Student: One lysine, in a loop of the target, is surrounded by acidic side chains from the antibody's heavy chain. The target is a bacterial DUF2007 domain-containing protein, and the binder is an antibody Fv.

Target sequence: MAKLSSVGTIYNAPIRVDYNNGDFDKAEDTLKKSKIAIVGRNVASITPYHATIFVNLEDEANAKKILEGAGIKMYPVEPYF

Starting design: VH: QVQLQESGAEVMKPGASVKISCKATGYSITSDPTEWVKQRPGHGLEWIGEINPGVDIIYYNEKFKGKATFTADTSSNTAYMQLSSLTSEDSAVYYCARDDDGEDYWGQGTTLTVSS VL: DIELTQSPATLSVTPGDSVSLSCRASQSVNDDFHWYQQKSHESPRLLIKYVSTLESGIPSRFSGSGSGTDFTLSINSVETEDFGMYFCQQGWNKSVTFGGGTKLEIK

In silico complex, binder last:
């Protein structure tokens, strides 16, 4: 998990979505439109086929609010991926 | 057809406040954020911030916090920017723009002149 | 703030010339980088979004390239309607800034 600097430093907050149903692409587009920096991503190669989008920690609440408003299902994030 | 219509030019005295409107047609201001941009000769374009009424999110450029206040009336599909405590530095053309993968539609601009 | 430095400030050309306009960012803006045209007494007009994607209705003589901190707008065979101001813009992480502009003028 990255650490926050004095200006715009990134602490990663993970957001887990479906990969194979178009939600990952829609989530990225939706976050970019709202000027939320996407600072990393990880895509599962096996079932369940989920993607994790990483945003700055200070953006987590807004990112989730935006994705919920776009109808994107989010899953709990497991520790120690 | 997408269009943004801003309110007319303003001449104001220092210390006053002004409210600029940006009426959108052809789309809902709850679907795409509204950007506000300042343009002065010799200072180029400055982003003031954005309002996204669909998710109740507002971003301000730090330089304009305390100067600019954004509101929106979704029933009239109109975004507003209020500028307070006007000085001569606030004399500029002010644009609203739709953010849909870039600022693809812009208002015509509102000229603000602040003079004593 | 991420500063955008455009060069040259003025570019004098004859119609038919091919030109490149430069924009350099003070730090990486990833791909959140766009180009605008502004003609005298008009609002800005989006030309290119996300570095290289041409906005609908923009002639194919315009193209964009670059990555990270160095970006280029290219105009292949300048036409008379292309003269005006050109601005770059970045929007990385809620930090929107514009370059100072390049004036494209007739020689």
């Amino acid at each position: 998990m990255a650490k926050l600097s004095s200006v715009g430093t990134i602490y990663n907050a993970p957001i887990r979505v479906d990969y194979n149903n178009g939600d990952f692409d829609k989530a990225e587009d939706t976050l970019k439109k709202s000027k939320i920096a996407i600072v990393g991503r990880n895509v599962a190669s096996i079932t369940p086929y989920h993607a994790t989008i990483f945003v700055n920690l200070e953006d987590e609440a807004n990112a989730k609010k935006i994705l919920e408003g776009a109808g994107i299902k989010m899953y709990p994030v497991e520790p120690y991926f | 057809q997408v269009q943004l219509q801003e309110s007319g030019a303003e001449v104001m005295k220092p210390g006053a406040s002004v409210k600029i409107s940006c009426k959108a047609t052809g789309y809902s201001i709850t679907s795409d954020p509204t950007e506000w941009v300042k343009q002065r000769p010799g200072h180029g374009l400055e982003w003031i911030g954005e309002i996204n009424p669909g998710v109740d999110i507002i971003y301000y450029n730090e330089k304009f916090k305390g100067k600019a206040t954004f509101t929106a009336d979704t029933s009239s599909n109109t975004a507003y920017m209020q500028l307070s405590s006007l000085t001569s530095e606030d004399s500029a053309v002010y644009y609203c723009a739709r953010d849909d993968d870039g600022e693809d539609y812009w208002g015509q601009g509102t000229t603000l002149t602040v003079s004593s | 703030d991420i500063e955008l430095t455009q060069s040259p400030a003025t570019l004098s050309v004859t119609p038919g010339d091919s030109v490149s306009l430069s924009c350099r960012a003070s730090q990486s803006v990833n791909d959140d980088f766009h180009w605008y045209q502004q003609k005298s007494h008009e609002s800005p007009r989006l030309l290119i979004k996300y570095v290289s994607t041409l906005e609908s209705g923009i002639p194919s003589r315009f193209s964009g390239s670059g990555s990270g901190t160095d970006f280029t707008l290219s105009i292949n065979s300048v036409e008379t309607e292309d003269f005006g101001m050109y601005f770059c813009q970045q929007g990385w992480n809620k930090s929107v800034t514009f370059g100072g502009g390049t004036k494209l003028e007739i020689k």

How is that lysine held?

Tutor: It is Lys35, and it forms salt bridges with heavy Glu35, Glu50 and Asp99, while light Lys94 and Val96 lie against it. Numbering is sequential along each chain, and residues not marked heavy or light are the target's. Every structure and binding outcome here is a computed prediction, not a measurement.

Student: What does heavy Asp100 to Tyr, in CDR-H3, do?

Tutor: It is predicted to stabilize the complex, and we carry it forward. The aspartate's salt bridge with Lys33 disappears, and the tyrosine finds no lasting partner. Heavy Asp99 also loses its bridge to Lys35, while heavy Val55 settles against Lys65 and heavy Tyr59 hydrogen-bonds to Asn62. These contacts do not readily explain the gain.

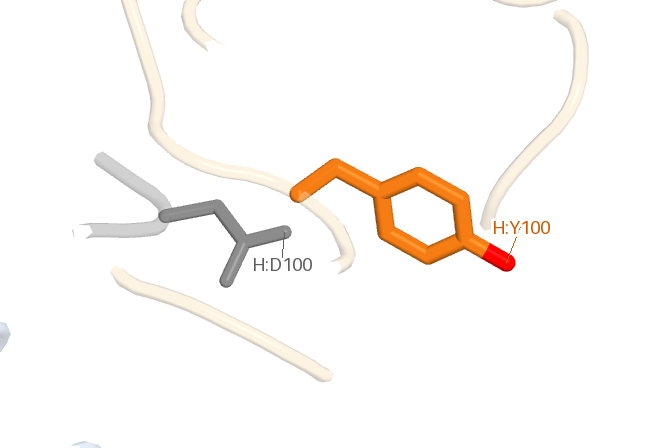
Heavy Asp100 to Tyr, with the old binder overlaid on the new pose and no target residue near enough to draw; close-ups show old side chains gray, new ones orange and target residues blue. Only one of the repeated predictions is pictured each time, with dashes for its possible hydrogen bonds; a bond that most other predictions lack is treated as absent in the text.

Student: And light Trp92 to Asp, in CDR-L3?

Tutor: That is predicted to be very damaging. The tryptophan rests on Ala37, whereas the mutant has no reliable modelled arrangement on the target. A small, charged group is probably a poor cover for this nonpolar spot.

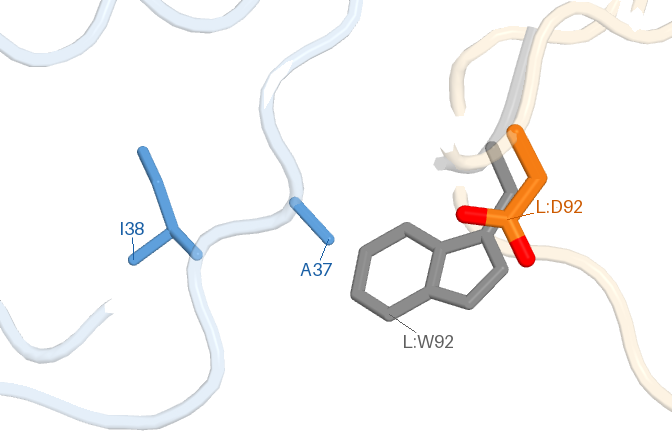
Light Trp92 to Asp, with target Ala37 and Ile38.

Student: What about light Lys94 to Arg, in the same loop?

Tutor: The substitution is predicted to destabilize the complex. Arginine keeps the backbone hydrogen bond and packing with Lys35 and the salt bridge to Asp59, and light Asn93 gains a hydrogen bond to Asn56. The contacts leave the decline unexplained.

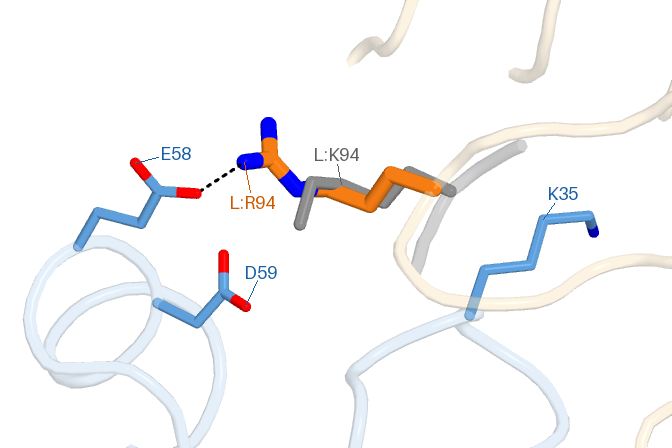
Light Lys94 to Arg, with target Lys35, Glu58 and Asp59.

Student: How does heavy Tyr59 to Phe, in CDR-H2, fare?

Tutor: It is predicted to be advantageous and joins the best design so far. Removing the hydroxyl ends the hydrogen bond to Asn62, but the ring now lies against Ile36, and heavy Pro33 meets Ser34. Nonpolar packing may make up for the lost bond.

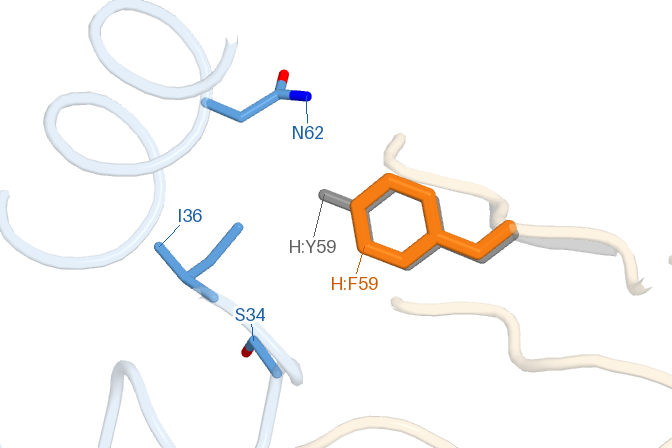
Heavy Tyr59 to Phe, with target Ser34, Ile36 and Asn62.

Student: Suppose we change heavy Pro33 to Phe, in CDR-H1.

Tutor: That is predicted to be damaging. The ring keeps proline's contact with Ser34 and reaches Ile66, and heavy Trp47 meets Lys35. However, heavy Phe59 leaves Ile36, and light Lys94 loses a salt bridge it has to Glu58 in the best design so far. The bulk may displace neighboring contacts.

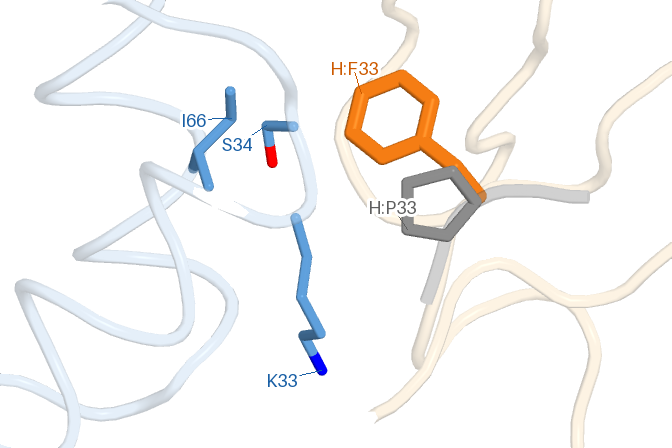
Heavy Pro33 to Phe, with target Lys33, Ser34 and Ile66.

Student: What happens with light Lys94 to Asn?

Tutor: It is predicted to destabilize the complex severely. The lysine lies along Lys35 and pairs with Glu58 and Asp59; with asparagine, no dependable binding geometry emerges. A short, neutral side chain presumably cannot serve that acidic patch, though arginine shows that charge is not everything.

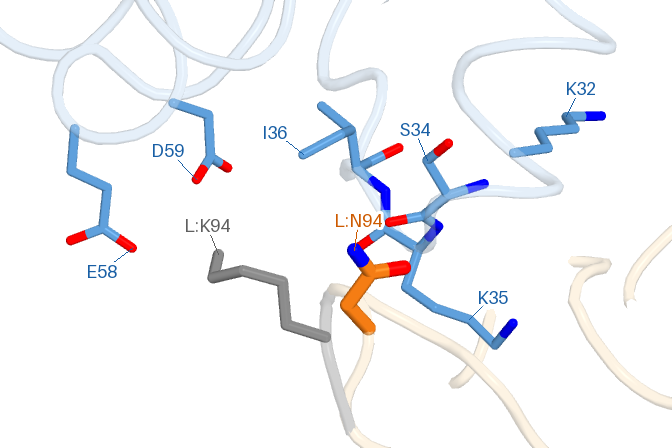
Light Lys94 to Asn, overlaid on the earlier design's pose, with target Lys35, Glu58 and Asp59 among the residues drawn.

Student: And light Val96 to Asp, beside Lys35?

Tutor: This mutant is predicted to be far less stable as a complex. Aspartate keeps valine's contact with Lys35 and adds a salt bridge, but heavy Glu50 loses its own bridge to that lysine. Heavy Pro33 also leaves Ser34, and heavy Asp99 leaves Lys33. The acids probably compete, and burying another charge may be costly.

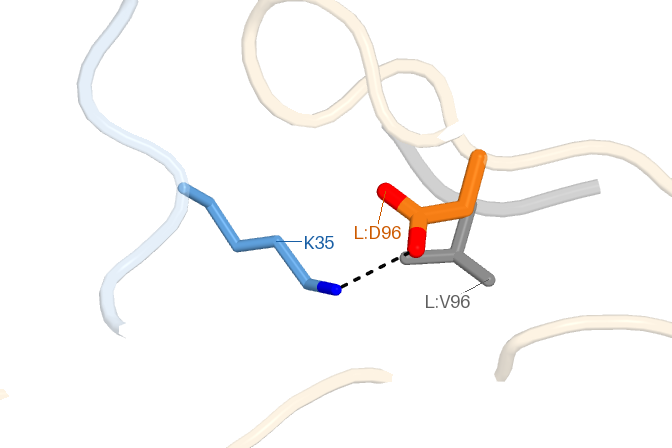
Light Val96 to Asp, with target Lys35.

Student: What of light Trp92 to Gly?

Tutor: Heavy damage is predicted. Glycine has no side chain to lay on Ala37, and the mutant cannot be placed on the target with confidence. Taken with the aspartate result, this suggests that the ring's broad surface matters.

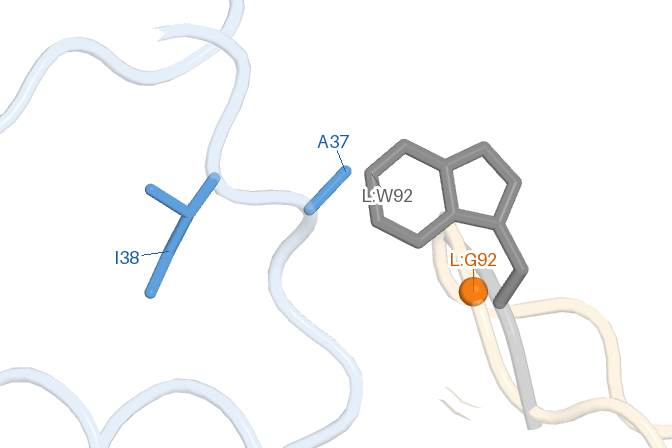
Light Trp92 to Gly, with target Ala37 and Ile38.

Student: How about light Asn30 to Leu, in CDR-L1?

Tutor: The change is predicted to destabilize the complex. Asparagine only grazes Ile38, and leucine holds no consistent contact, although light Trp92 gains one with Val39. Leaving a greasy side chain without a partner may be the cost.

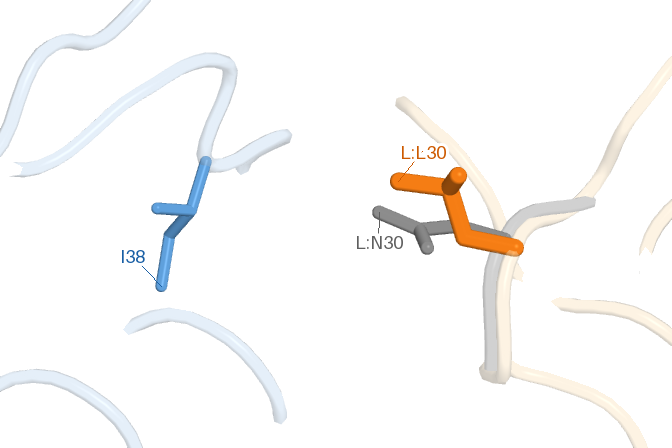
Light Asn30 to Leu, with target Ile38.

Student: What does heavy Glu50 to Leu do in CDR-H2?

Tutor: It is predicted to stabilize the complex, so we keep it. The salt bridge with Lys35 gives way to packing against Ser34 and Lys35. Heavy Pro33 gains contact with Lys33, and heavy Phe59 with Asn62. A backbone hydrogen bond to Lys65 passes from heavy Val55 to heavy Asp56, and light Lys94 loses Glu58. Lysine has a long hydrocarbon stem, so with heavy Glu35 still pairing its charge, a nonpolar neighbor may suit it better.

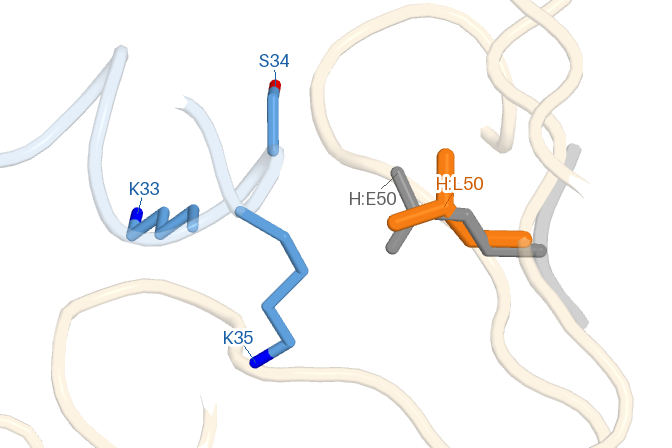
Heavy Glu50 to Leu, with target Lys33, Ser34 and Lys35.

Student: And heavy Asp32 to Asn, in CDR-H1?

Tutor: That is predicted to be damaging. The salt bridge with Lys33 dwindles to a faint touch, and a new hydrogen bond from heavy Asn52 to Ser34 does not compensate. The side chains are similar in size, which points to the charge.

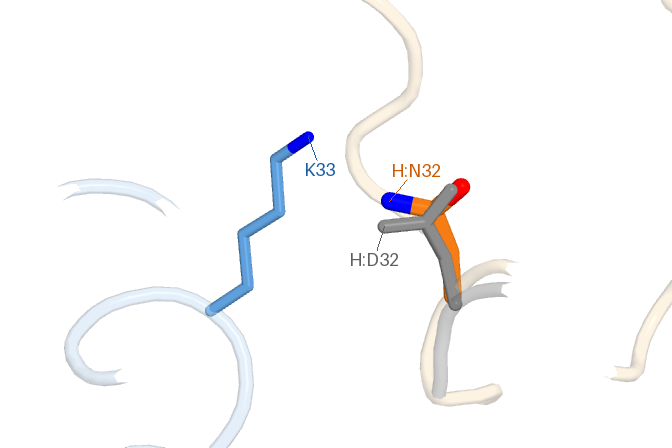
Heavy Asp32 to Asn, with target Lys33.

Student: What about heavy Pro33 to Lys?

Tutor: Strong destabilization is predicted. Proline's packing on target Lys33 and Ser34 is replaced by a hydrogen bond to the target Lys33 backbone. Heavy Asp32 and Glu35 lose their salt bridges, and heavy Leu50 leaves Lys35. A long, positive side chain probably disrupts the pairing with the target's lysines.

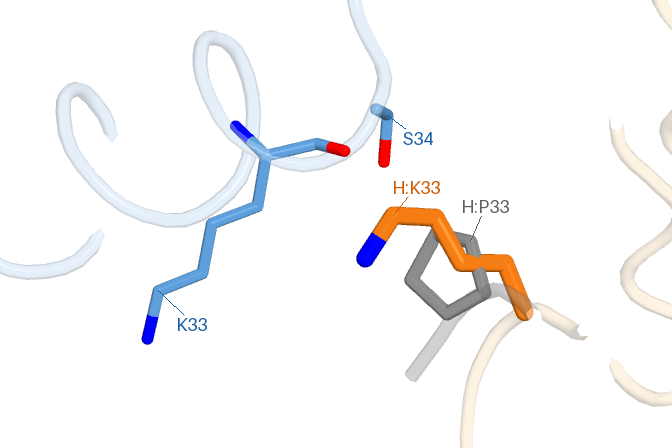
Heavy Pro33 to Lys, with target Lys33 and Ser34.

Student: How does heavy Asp32 to Tyr turn out?

Tutor: It is predicted to be highly damaging. The new ring and heavy Tyr100 both lean on Lys33, but the salt bridge is gone, and heavy Asp101 comes close to the like-charged Asp29. Packing apparently cannot replace the acid here.

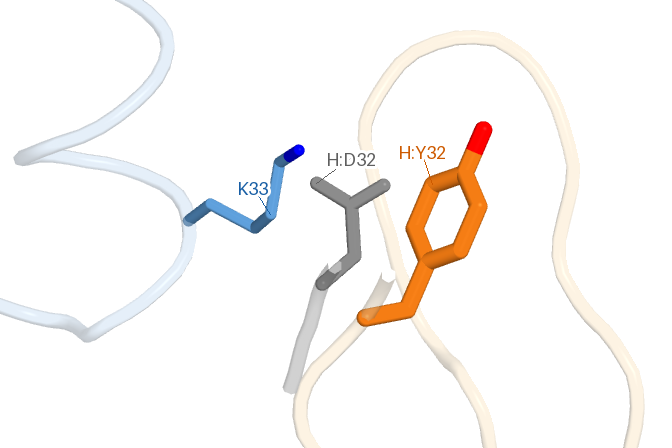
Heavy Asp32 to Tyr, with target Lys33.

Student: What follows from light Gly91 to Gln, in CDR-L3?

Tutor: This one is predicted to be advantageous and enters the best design so far. Glycine scarcely reaches Lys35, whereas glutamine lies against it and hydrogen-bonds to the Lys32 backbone. Heavy Trp47 meets Lys35, light Asp32 pairs with Lys32, and light Asn93 bonds to Asn56, though heavy Pro33 leaves Ser34. Glutamine seems to fill a gap without adding charge.

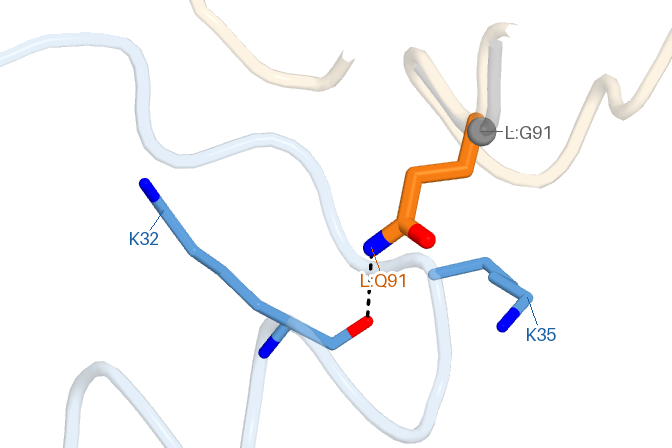
Light Gly91 to Gln, with target Lys32 and Lys35.

Student: And heavy Pro33 to Asn?

Tutor: It is predicted to be tolerated, with essentially no change, so proline stays. Packing on Lys33 is exchanged for hydrogen bonds to its backbone and to Ser34, while light Asp32 loses its bridge to Lys32. Compared with phenylalanine and lysine, compact, neutral residues appear to fit here.

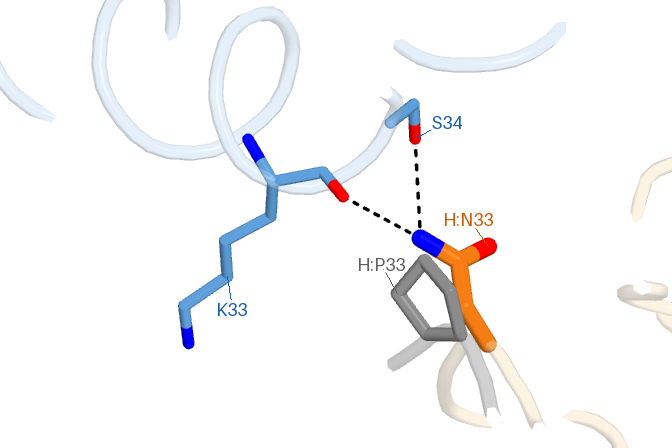
Heavy Pro33 to Asn, with target Lys33 and Ser34.

Student: What does heavy Leu50 to Pro do?

Tutor: It is predicted to destabilize the complex greatly. Proline loses leucine's hold on Ser34 and Lys35. Heavy Asp99 regains its bridge to Lys35, but heavy Val55 slips from Ile66 to Ala70, heavy Asp56 releases Lys65, and heavy Ile57 leaves Asn62. Proline may be too short and may distort CDR-H2.

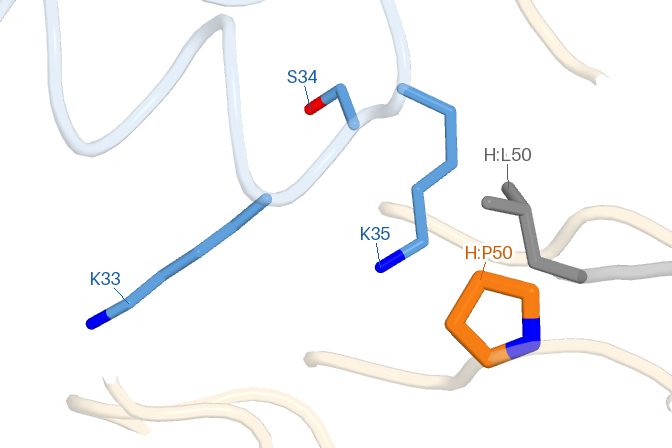
Heavy Leu50 to Pro, with target Lys33, Ser34 and Lys35.

Student: What if we change heavy Phe59 to Tyr, its original identity?

Tutor: The reversal is predicted to be about neutral, and we keep phenylalanine. Packing on Ile36 and Asn62 gives way to the hydrogen bond with Asn62. Heavy Val55 regains its backbone bond to Lys65, and heavy Trp47 leaves Lys35. Phenylalanine's earlier advantage seems to depend on its surroundings.

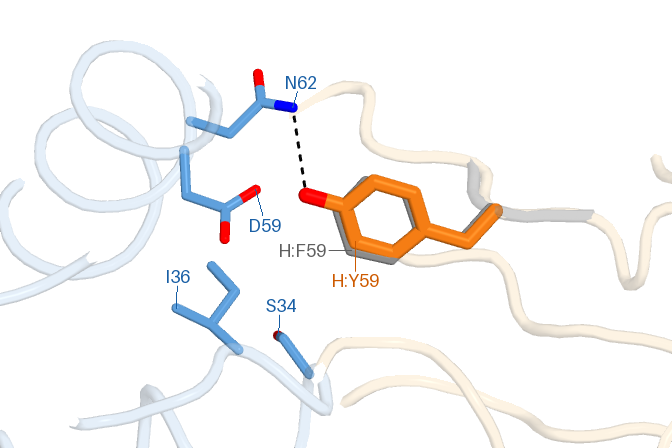
Heavy Phe59 to Tyr, with target Ser34, Ile36, Asp59 and Asn62.

Student: And light Asn93 to Tyr, in CDR-L3?

Tutor: That is predicted to be severely damaging. Asparagine touches Ala37 and hydrogen-bonds to Asn56; tyrosine instead rests on Asn56 and bonds to Glu58. Light Lys94 loses both its backbone bond and its packing with Lys35, suggesting that the larger ring pushes the loop out of place.

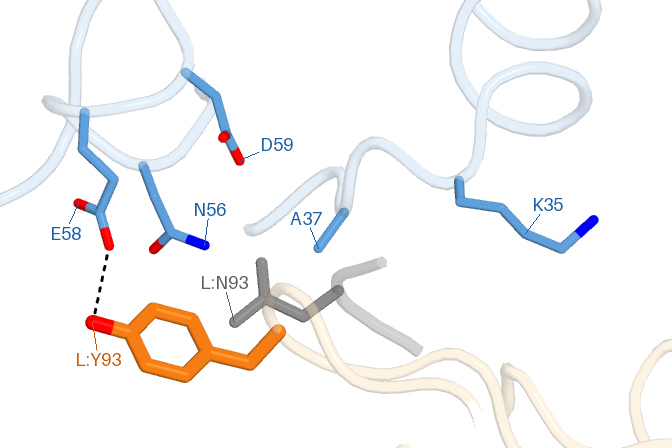
Light Asn93 to Tyr, with target Lys35, Ala37, Asn56, Glu58 and Asp59.

Student: Which design is best overall?

Tutor: The one combining heavy Asp100 to Tyr, Tyr59 to Phe and Glu50 to Leu with light Gly91 to Gln. It is predicted to form a far more stable complex than the starting design, with a confidently modelled interface.

Final design: VH: QVQLQESGAEVMKPGASVKISCKATGYSITSDPTEWVKQRPGHGLEWIGLINPGVDIIFYNEKFKGKATFTADTSSNTAYMQLSSLTSEDSAVYYCARDYDGEDYWGQGTTLTVSS VL: DIELTQSPATLSVTPGDSVSLSCRASQSVNDDFHWYQQKSHESPRLLIKYVSTLESGIPSRFSGSGSGTDFTLSINSVETEDFGMYFCQQQWNKSVTFGGGTKLEIK

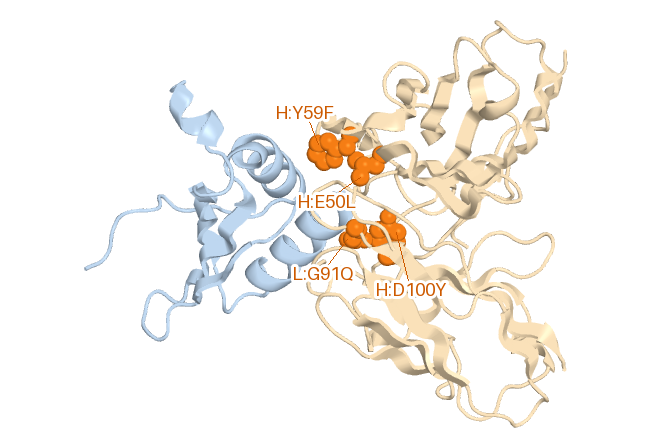
The final complex, with the target pale blue, the binder pale orange and side chains that differ from the start as orange spheres.

Student: So what does this target want from a binder?

Tutor: The predictions favor enclosing Lys35 with an acid, heavy Glu35, and uncharged packing from heavy Trp47 and Leu50 and light Gln91 and Val96. The neighboring lysines take acidic partners: heavy Asp32 for Lys33, and light Asp31 and Asp32 for Lys32.

In CDR-L3, they favor a large ring at light 92 over Ala37 and Val39, a small polar residue at light 93 for Asn56, and lysine at light 94 for Glu58, Asp59 and the Lys35 backbone. In CDR-H2, heavy Val55 and Ile57 cover the helix around Ile66, and either phenylalanine or tyrosine serves at heavy 59. Tyrosine is preferred to aspartate at heavy 100, for unclear reasons.

They disfavor an acid at light 96, bulk or positive charge at heavy 33, proline at heavy 50, leucine at light 30, and losing the charge at heavy 32.